User: The target is a CMP/dCMP-type deaminase domain-containing protein, and the binder is a nanobody.

Target sequence: MITVLSDAAWGARENAHLHGKTAVGAAALSAQGNMYSGCNVEHRFRAHDVHAEVNALTSMTAAGDGPAVAIVIAAARERFTPCGSCLDWIFELGGPDCLVSFQGQPGGPVETLRADELMPHYPC

Starting nanobody: EVQLVESGGGLVQPGGSLRLSCAASGFTFSTSVMSWVRQAPGKGLEWIGRIFSDGFVIYNPSLKSLVTISRDNSKNTLYLQMNSLRAEDTATYYCARYDIYRTEYDYWGQGTTVTVSS

This is the structural model for those sequences.
Amino acid sequence: MITVLSDAAWGARENAHLHGKTAVGAAALSAQGNMYSGCNVEHRFRAHDVHAEVNALTSMTAAGDGPAVAIVIAAARERFTPCGSCLDWIFELGGPDCLVSFQGQPGGPVETLRADELMPHYPC
Amino acid sequence: EVQLVESGGGLVQPGGSLRLSCAASGFTFSTSVMSWVRQAPGKGLEWIGRIFSDGFVIYNPSLKSLVTISRDNSKNTLYLQMNSLRAEDTATYYCARYDIYRTEYDYWGQGTTVTVSS
């Protein structure tokens, strides 16, 4: 499943709307086995940015689907983990056992952790 | 031409076990997303589970404790192991290829019938 989510995340990244320089893609897998992808959509007032993770997860919710069991995040960065806000959304729409995967280049190595490994003291 | 052929159906007693197979040809099975789906007499289709190319499986929660889906990519074969079978598991069992990008099944087998009866 990682390969199909990764491919979708990199594909969605190509549609990112940027004010900065970092394009991010994400792809979530629902408990019904469906895939939802997203990209960052940045606002001129950067406090209003939509992150790739949120874009993917909320697209899942808008389709009446969920919870998420896995999410892959794709960005051209050596170390890329979700920010605290995105991880909060992953707990909300996925849960502590949701697999969170990061990939820094297409076809490159994938690092995977559970949401509760990334934020072990999250109140859930 | 895409072909999916189920086998292993038949009559089984309540509490028994059965393993179904699906032989795939005409496409790259090793990269495909595959599903088992069943239809009980007079009922609609019921999704059993979905298996990814690496063997990761998402199950229908109501069936998760009763079934195991697996695949052998070297043999282009999909499997369904069913245990502790009950009369309500009497159905035609289909294997299907799932297009995860279009959220739909694009090819179906002809099905194999499982009857659970004393």
């Amino acid at each position: 499943m990682i390969t199909v989510l990764s491919d979708a995340a990199w594909g969605a990244r190509e549609n990112a709307h940027l004010h900065g320089k970092t394009a991010v893609g994400a792809a979530a897998l629902s408990a019904q086995g469906n895939m939802y992808s997203g990209c960052n959509v940045e606002h001129r007032f950067r406090a209003h940015d939509v992150h790739a993770e949120v874009n993917a997860l909320t697209s899942m919710t808008a389709a009446g689907d969920g919870p998420a069991v896995a999410i892959v995040i794709a960005a051209a960065r050596e170390r890329f983990t979700p920010c605290g806000s995105c991880l909060d959304w992953i707990f909300e729409l996925g849960g502590p056992d949701c697999l969170v995967s990061f990939q820094g280049q297409p076809g490159g190595p994938v690092e995977t952790l559970r949401a509760d490994e990334l934020m072990p003291h999250y109140p859930c | 031409e895409v072909q999916l052929v189920e086998s292993g159906g038949g009559l089984v007693q309540p509490g028994g076990s059965l393993r179904l197979s699906c032989a795939a040809s005409g496409f790259t099975f090793s990269t495909s997303v595959m599903s088992w789906v069943r239809q009980a007499p007079g009922k609609g289709l019921e999704w059993i589970g979905r298996i990814f190319s690496d063997g990761f499986v998402i199950y229908n929660p109501s069936l998760k404790s009763l079934v195991t889906i697996s695949r052998d990519n070297s043999k282009n074969t999909l499997y369904l192991q069913m245990n502790s079978l009950r009369a309500e598991d009497t159905a035609t069992y289909y294997c299907a290829r799932y297009d995860i990008y279009r959220t739909e099944y694009d090819y179906w087998g002809q099905g194999t019938t499982v009857t659970v009866s004393s």

Where does the nanobody sit?

Advisor: It covers the target's N-terminus, the adjoining helix, and strands joined by a short turn. Target M1, V4, L29 and M35 offer hydrophobic surface, while Q32, G33 and N34 offer hydrogen-bonding groups. All structures and binding outcomes here are computed predictions, not measurements. Numbering runs sequentially along each chain, without an antibody numbering scheme.

User: Binder I100, in CDR3, rests against target M35. True or false: the I100L mutant is predicted to outperform the starting design.

Advisor: False, the two are predicted to roughly tie. Leucine keeps target M35 and also reaches V4, so a similarly sized hydrophobic side chain seems to serve equally well. The starting design remains the current lead.

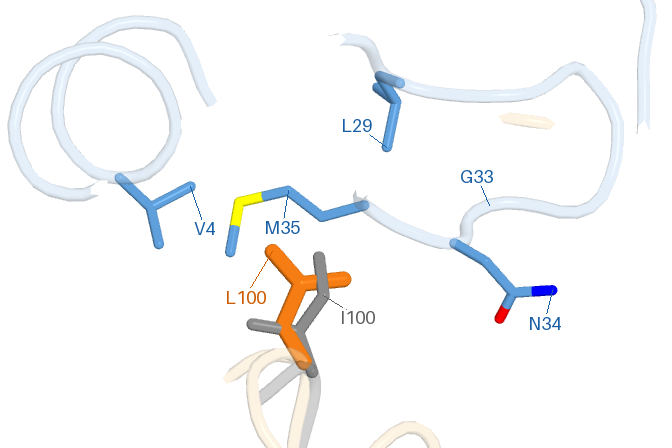
I100L, with the old side chain in gray, the new one in orange, and target V4, L29, G33, N34 and M35 in blue. Here and below, any dashes link polar atoms that lie close in one sampled model; the text goes by what most predictions agree on, which may be fewer bonds.

User: Binder Y101, also in CDR3, lies against target V4 and M35. Would Y101L be a gain or a loss?

Advisor: A large predicted loss. The mutant has no reliable placement on the target. Leucine is hydrophobic, but may lack the reach and broad face of the tyrosine ring.

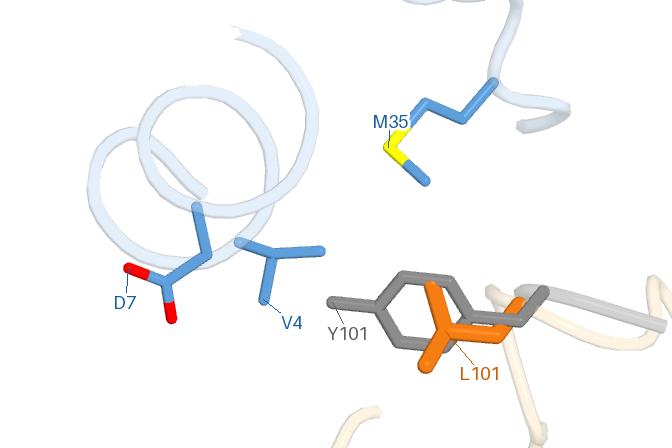
Y101L beside target V4, D7 and M35.

User: Binder F52, in CDR2, contacts target M1, V4 and L29. Should I expect F52P to leave binding intact, or change it?

Advisor: Expect a change, much for the worse. No convincing complex emerges. Proline probably cannot span those three hydrophobic residues, and it may also distort the binder's backbone.

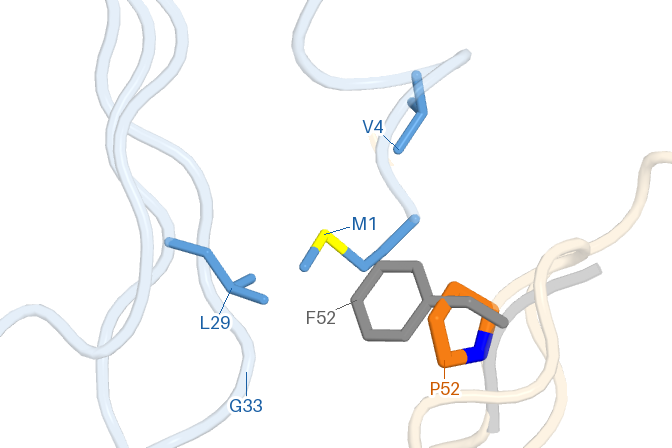
F52P laid onto the current lead's pose, with target M1, V4, L29 and G33.

User: At that same position, is F52S a favorable substitution?

Advisor: No, it is predicted to be strongly unfavorable, and the pose is again uncertain. Serine lacks proline's backbone constraint, so losing the large nonpolar ring is the likely common cause.

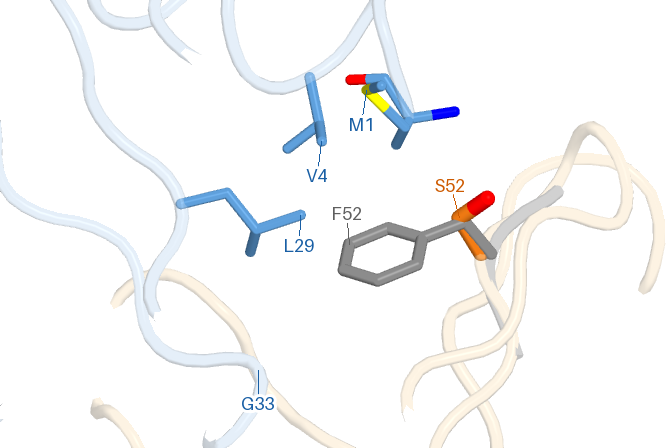
F52S laid onto the current lead's pose, with target M1, V4, L29 and G33.

User: Binder Y98, in CDR3, hydrogen-bonds to target N34. Explain what Y98Q does to binding.

Advisor: It severely impairs predicted binding, leaving no dependable pose to inspect. Glutamine can form hydrogen bonds, so that ability alone seems insufficient, and the ring's bulk may matter.

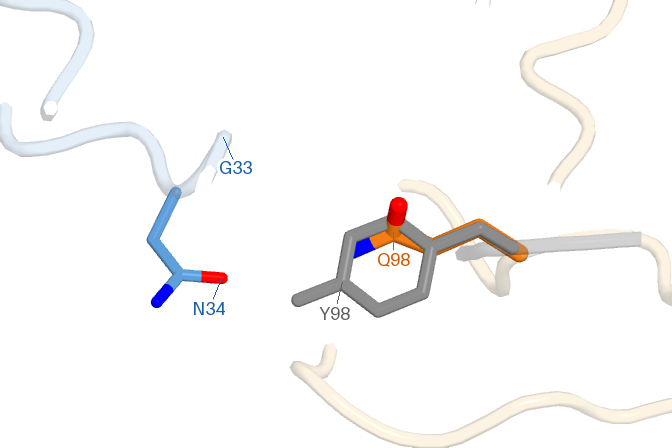
Y98Q laid onto the current lead's pose, with target G33 and N34.

User: Binder I58, in CDR2, sits against target L29, A31 and G33. Is I58Y likely to strengthen binding?

Advisor: No, it is predicted to weaken it greatly, and the mutant's placement is unresolved. Tyrosine may be too bulky for a position so close to the target's turn.

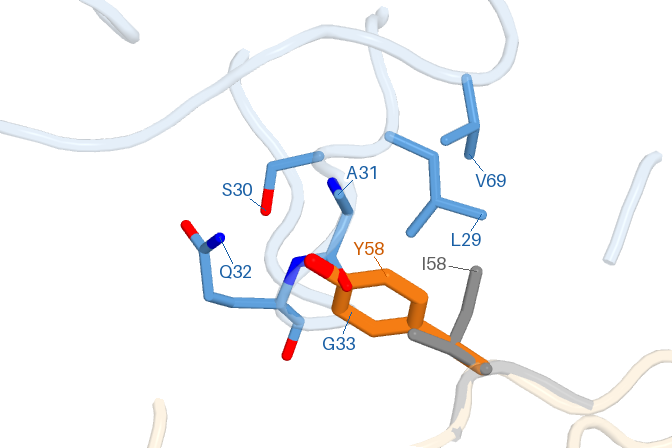
I58Y laid onto the current lead's pose, with target L29 through G33 and V69.

User: Back to binder I100, against target M35. True or false: I100S is predicted to outperform the current lead.

Advisor: False, it is predicted to underperform by a wide margin, with no trustworthy pose. Small, polar serine probably covers the methionine poorly compared with isoleucine or leucine.

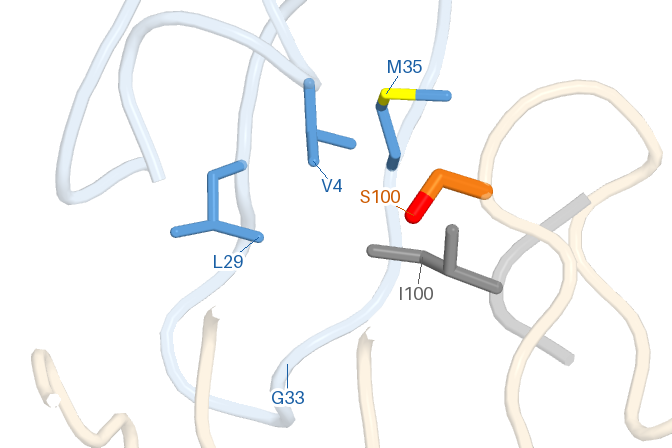
I100S beside target V4, L29, G33 and M35.

User: Would Y101T, replacing the ring against target V4 and M35, be a gain or a loss?

Advisor: A predicted loss, though milder than with Y101L. Both remove the ring, which may be the shared problem. Neither gives a reliable pose, so contacts cannot explain why threonine costs less.

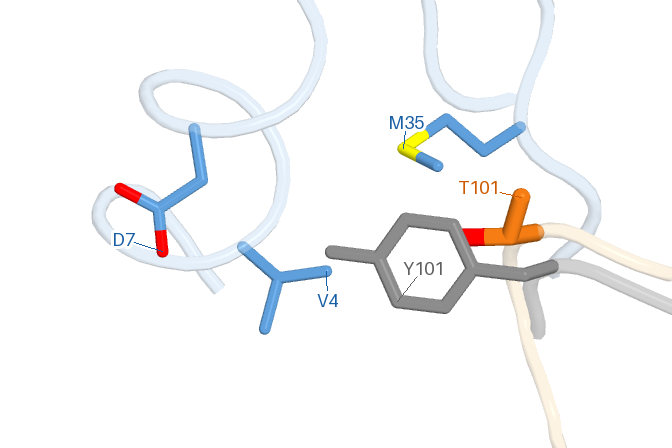
Y101T beside target V4, D7 and M35.

User: Should I expect I100R, at the contact with target M35, to leave binding intact, or change it?

Advisor: Expect a large change for the worse, with no well-defined complex. Arginine brings a long, charged side chain to a nonpolar patch, where its charge is probably costly to bury.

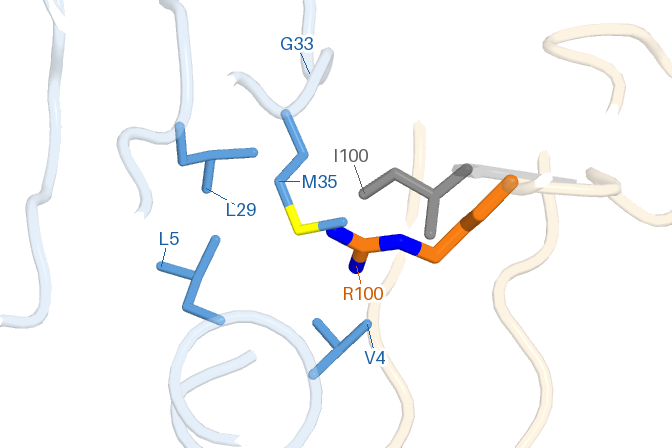
I100R laid onto the current lead's pose, with target V4, L5, L29, G33 and M35.

User: Binder S53, in CDR2, has no consistent contact with the target. Is S53P favorable?

Advisor: Yes, it is predicted to be highly favorable, and this mutant becomes the current lead. Proline settles against target V4. Binder Y101 also reaches target A8, while binder R50 loses its hydrogen bond to the backbone of target G33. Proline plausibly helps by adding nonpolar contact and stiffening CDR2 in a suitable shape.

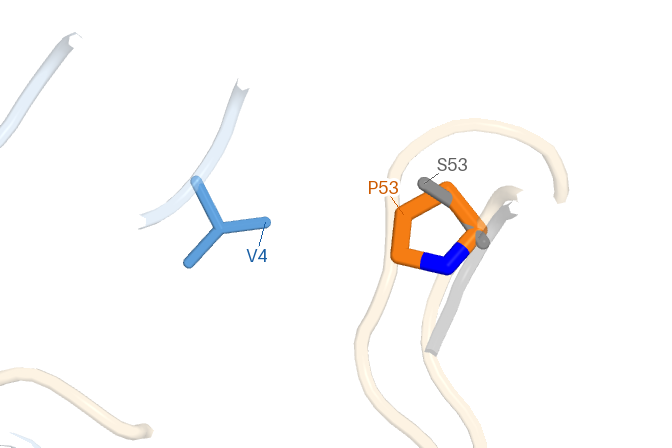
S53P beside target V4.

User: In the current lead, binder I100 touches target V4 and M35. Explain what I100V does.

Advisor: It sharply impairs predicted binding. Valine still touches both residues, binder V33 gains contact with target V4, and binder R50 bonds to target N34. However, binder Y101 loses target A8 and M35. The shorter side chain may shift CDR3, costing its neighbor that packing.

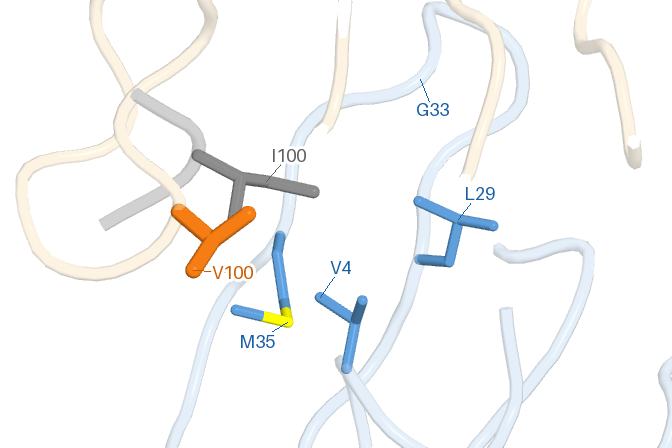
I100V beside target V4, L29, G33 and M35.

User: Binder Y98 still hydrogen-bonds to target N34. Is Y98F likely to strengthen binding?

Advisor: Yes, predicted binding improves, and Y98F joins S53P in the current lead. Phenylalanine only grazes target G33 and N34, but binder R50 now hydrogen-bonds to target N34 and the G33 backbone. Removing the hydroxyl may free N34 for the arginine while preserving the ring that Y98Q lacks.

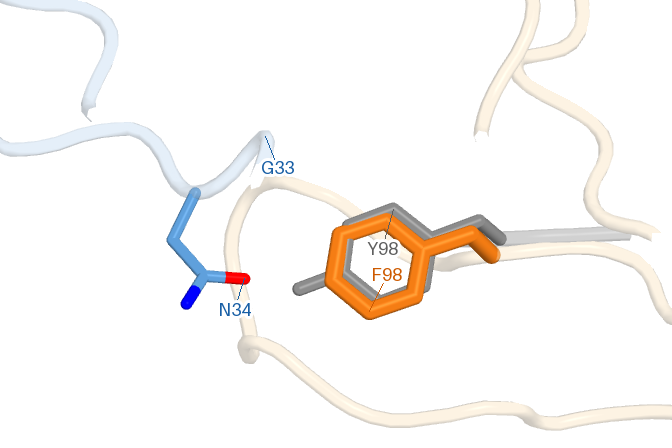
Y98F beside target G33 and N34.

User: Binder T103, in CDR3, leans on target N34. True or false: T103N is predicted to outperform the current lead.

Advisor: True, it is predicted to bind better and is carried forward. Asparagine keeps that contact and adds a hydrogen bond to the backbone of target M35. Its amide probably reaches a backbone group that threonine's hydroxyl cannot.

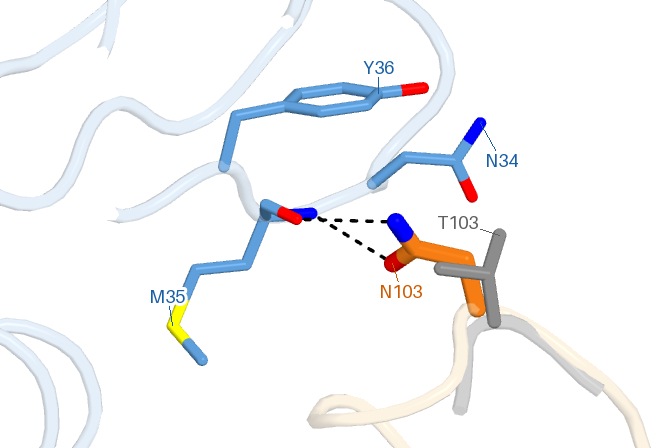
T103N beside target N34, M35 and Y36.

User: Binder D54, in CDR2, hydrogen-bonds to the backbone of target M1. Would D54E be a gain or a loss?

Advisor: Neither, as predicted binding is about the same, so the current lead keeps D54. Glutamate retains the bond and adds another to target T3. Its greater flexibility may offset that addition, but the contacts alone do not explain the tie.

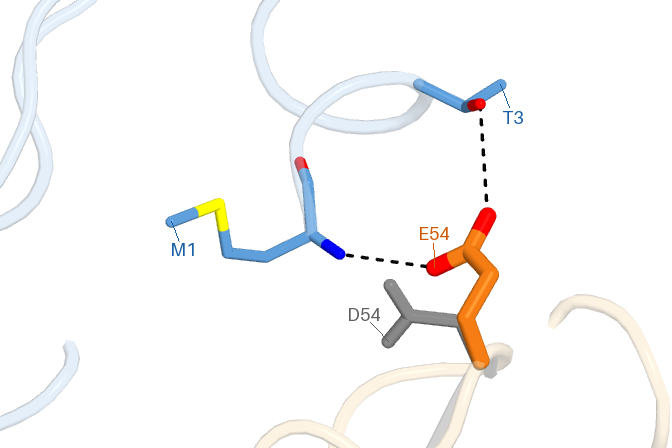
D54E beside target M1 and T3.

User: Binder F52 still spans target M1, V4 and L29. Should I expect F52L to leave binding intact, or change it?

Advisor: Expect it to become far worse. Leucine holds only target M1, letting go of V4 and L29. Being hydrophobic is apparently insufficient without the size to bridge the patch.

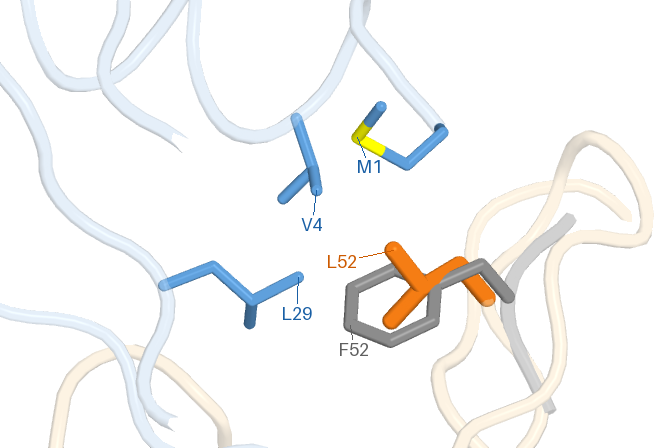
F52L beside target M1, V4 and L29.

User: Is F52M, replacing the same ring, favorable?

Advisor: No, it is predicted to be unfavorable, though less so than F52L. Methionine touches target M1 and V4 but misses L29. Its longer chain seems to recover part of the ring's coverage.

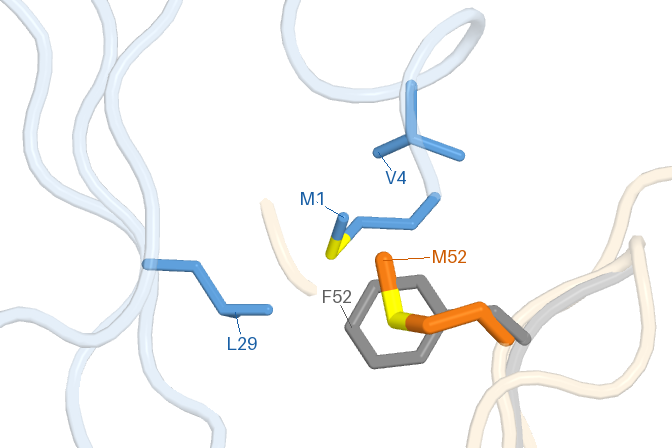
F52M beside target M1, V4 and L29.

User: Binder N103 touches target N34 and bonds to the M35 backbone. Explain what N103G does.

Advisor: It impairs predicted binding. Glycine makes no lasting contact with the target, although binder I58 picks up target Q32. Losing asparagine's packing and hydrogen bond is the likely cause, perhaps along with a looser loop.

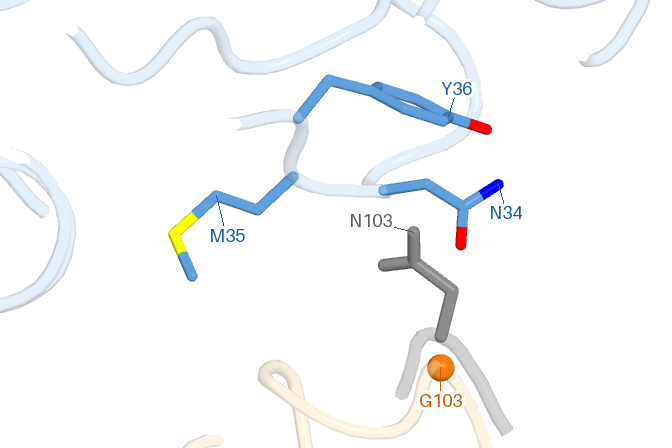
N103G beside target N34, M35 and Y36.

User: Which design ranks best overall?

Advisor: S53P+Y98F+T103N, which is predicted to bind far better than the starting design and has a confidently modeled interface.

Its sequence: EVQLVESGGGLVQPGGSLRLSCAASGFTFSTSVMSWVRQAPGKGLEWIGRIFPDGFVIYNPSLKSLVTISRDNSKNTLYLQMNSLRAEDTATYYCARFDIYRNEYDYWGQGTTVTVSS

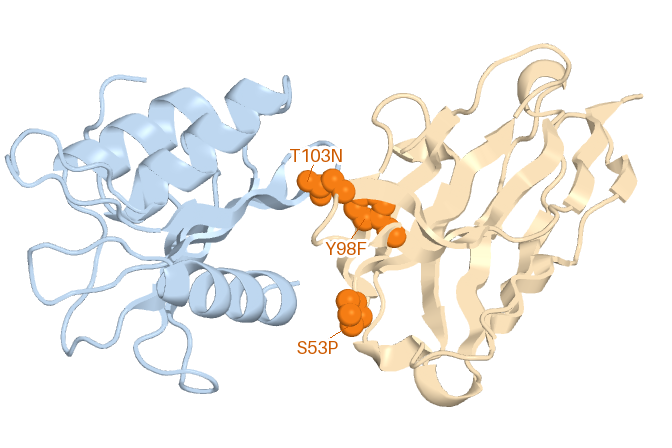
The whole final complex, with the target in pale blue, the binder in pale orange, and the side chains of S53P+Y98F+T103N as orange spheres.

User: What does this target want from a binder?

Advisor: The predictions favor closely fitted hydrophobic coverage of the target's N-terminal region and neighboring strands. In CDR2, that means phenylalanine at 52 across target M1, V4 and L29, proline at 53 against V4, and isoleucine at 58 against L29 and G33. In CDR3, it means isoleucine at 100 against target V4 and M35, with leucine comparable in the starting design, and tyrosine at 101 against A8 and M35. Binder W47 and F56 touch target Q32 and M1 respectively, but no mutant tests them.

Around that patch, the predictions favor hydrogen bonds to the target's backbone, with asparagine at 103 for target M35 and either aspartate or glutamate at 54 for target M1. Binder R50, also never varied, bonds to the backbone of target Q32 and G33 and to N34, an arrangement that phenylalanine at binder position 98 appears to support.

They disfavor removing the binder's rings at 52, 98 or 101, enlarging 58 to tyrosine, placing a smaller, polar or charged residue at 100, and stripping the side chain from 103.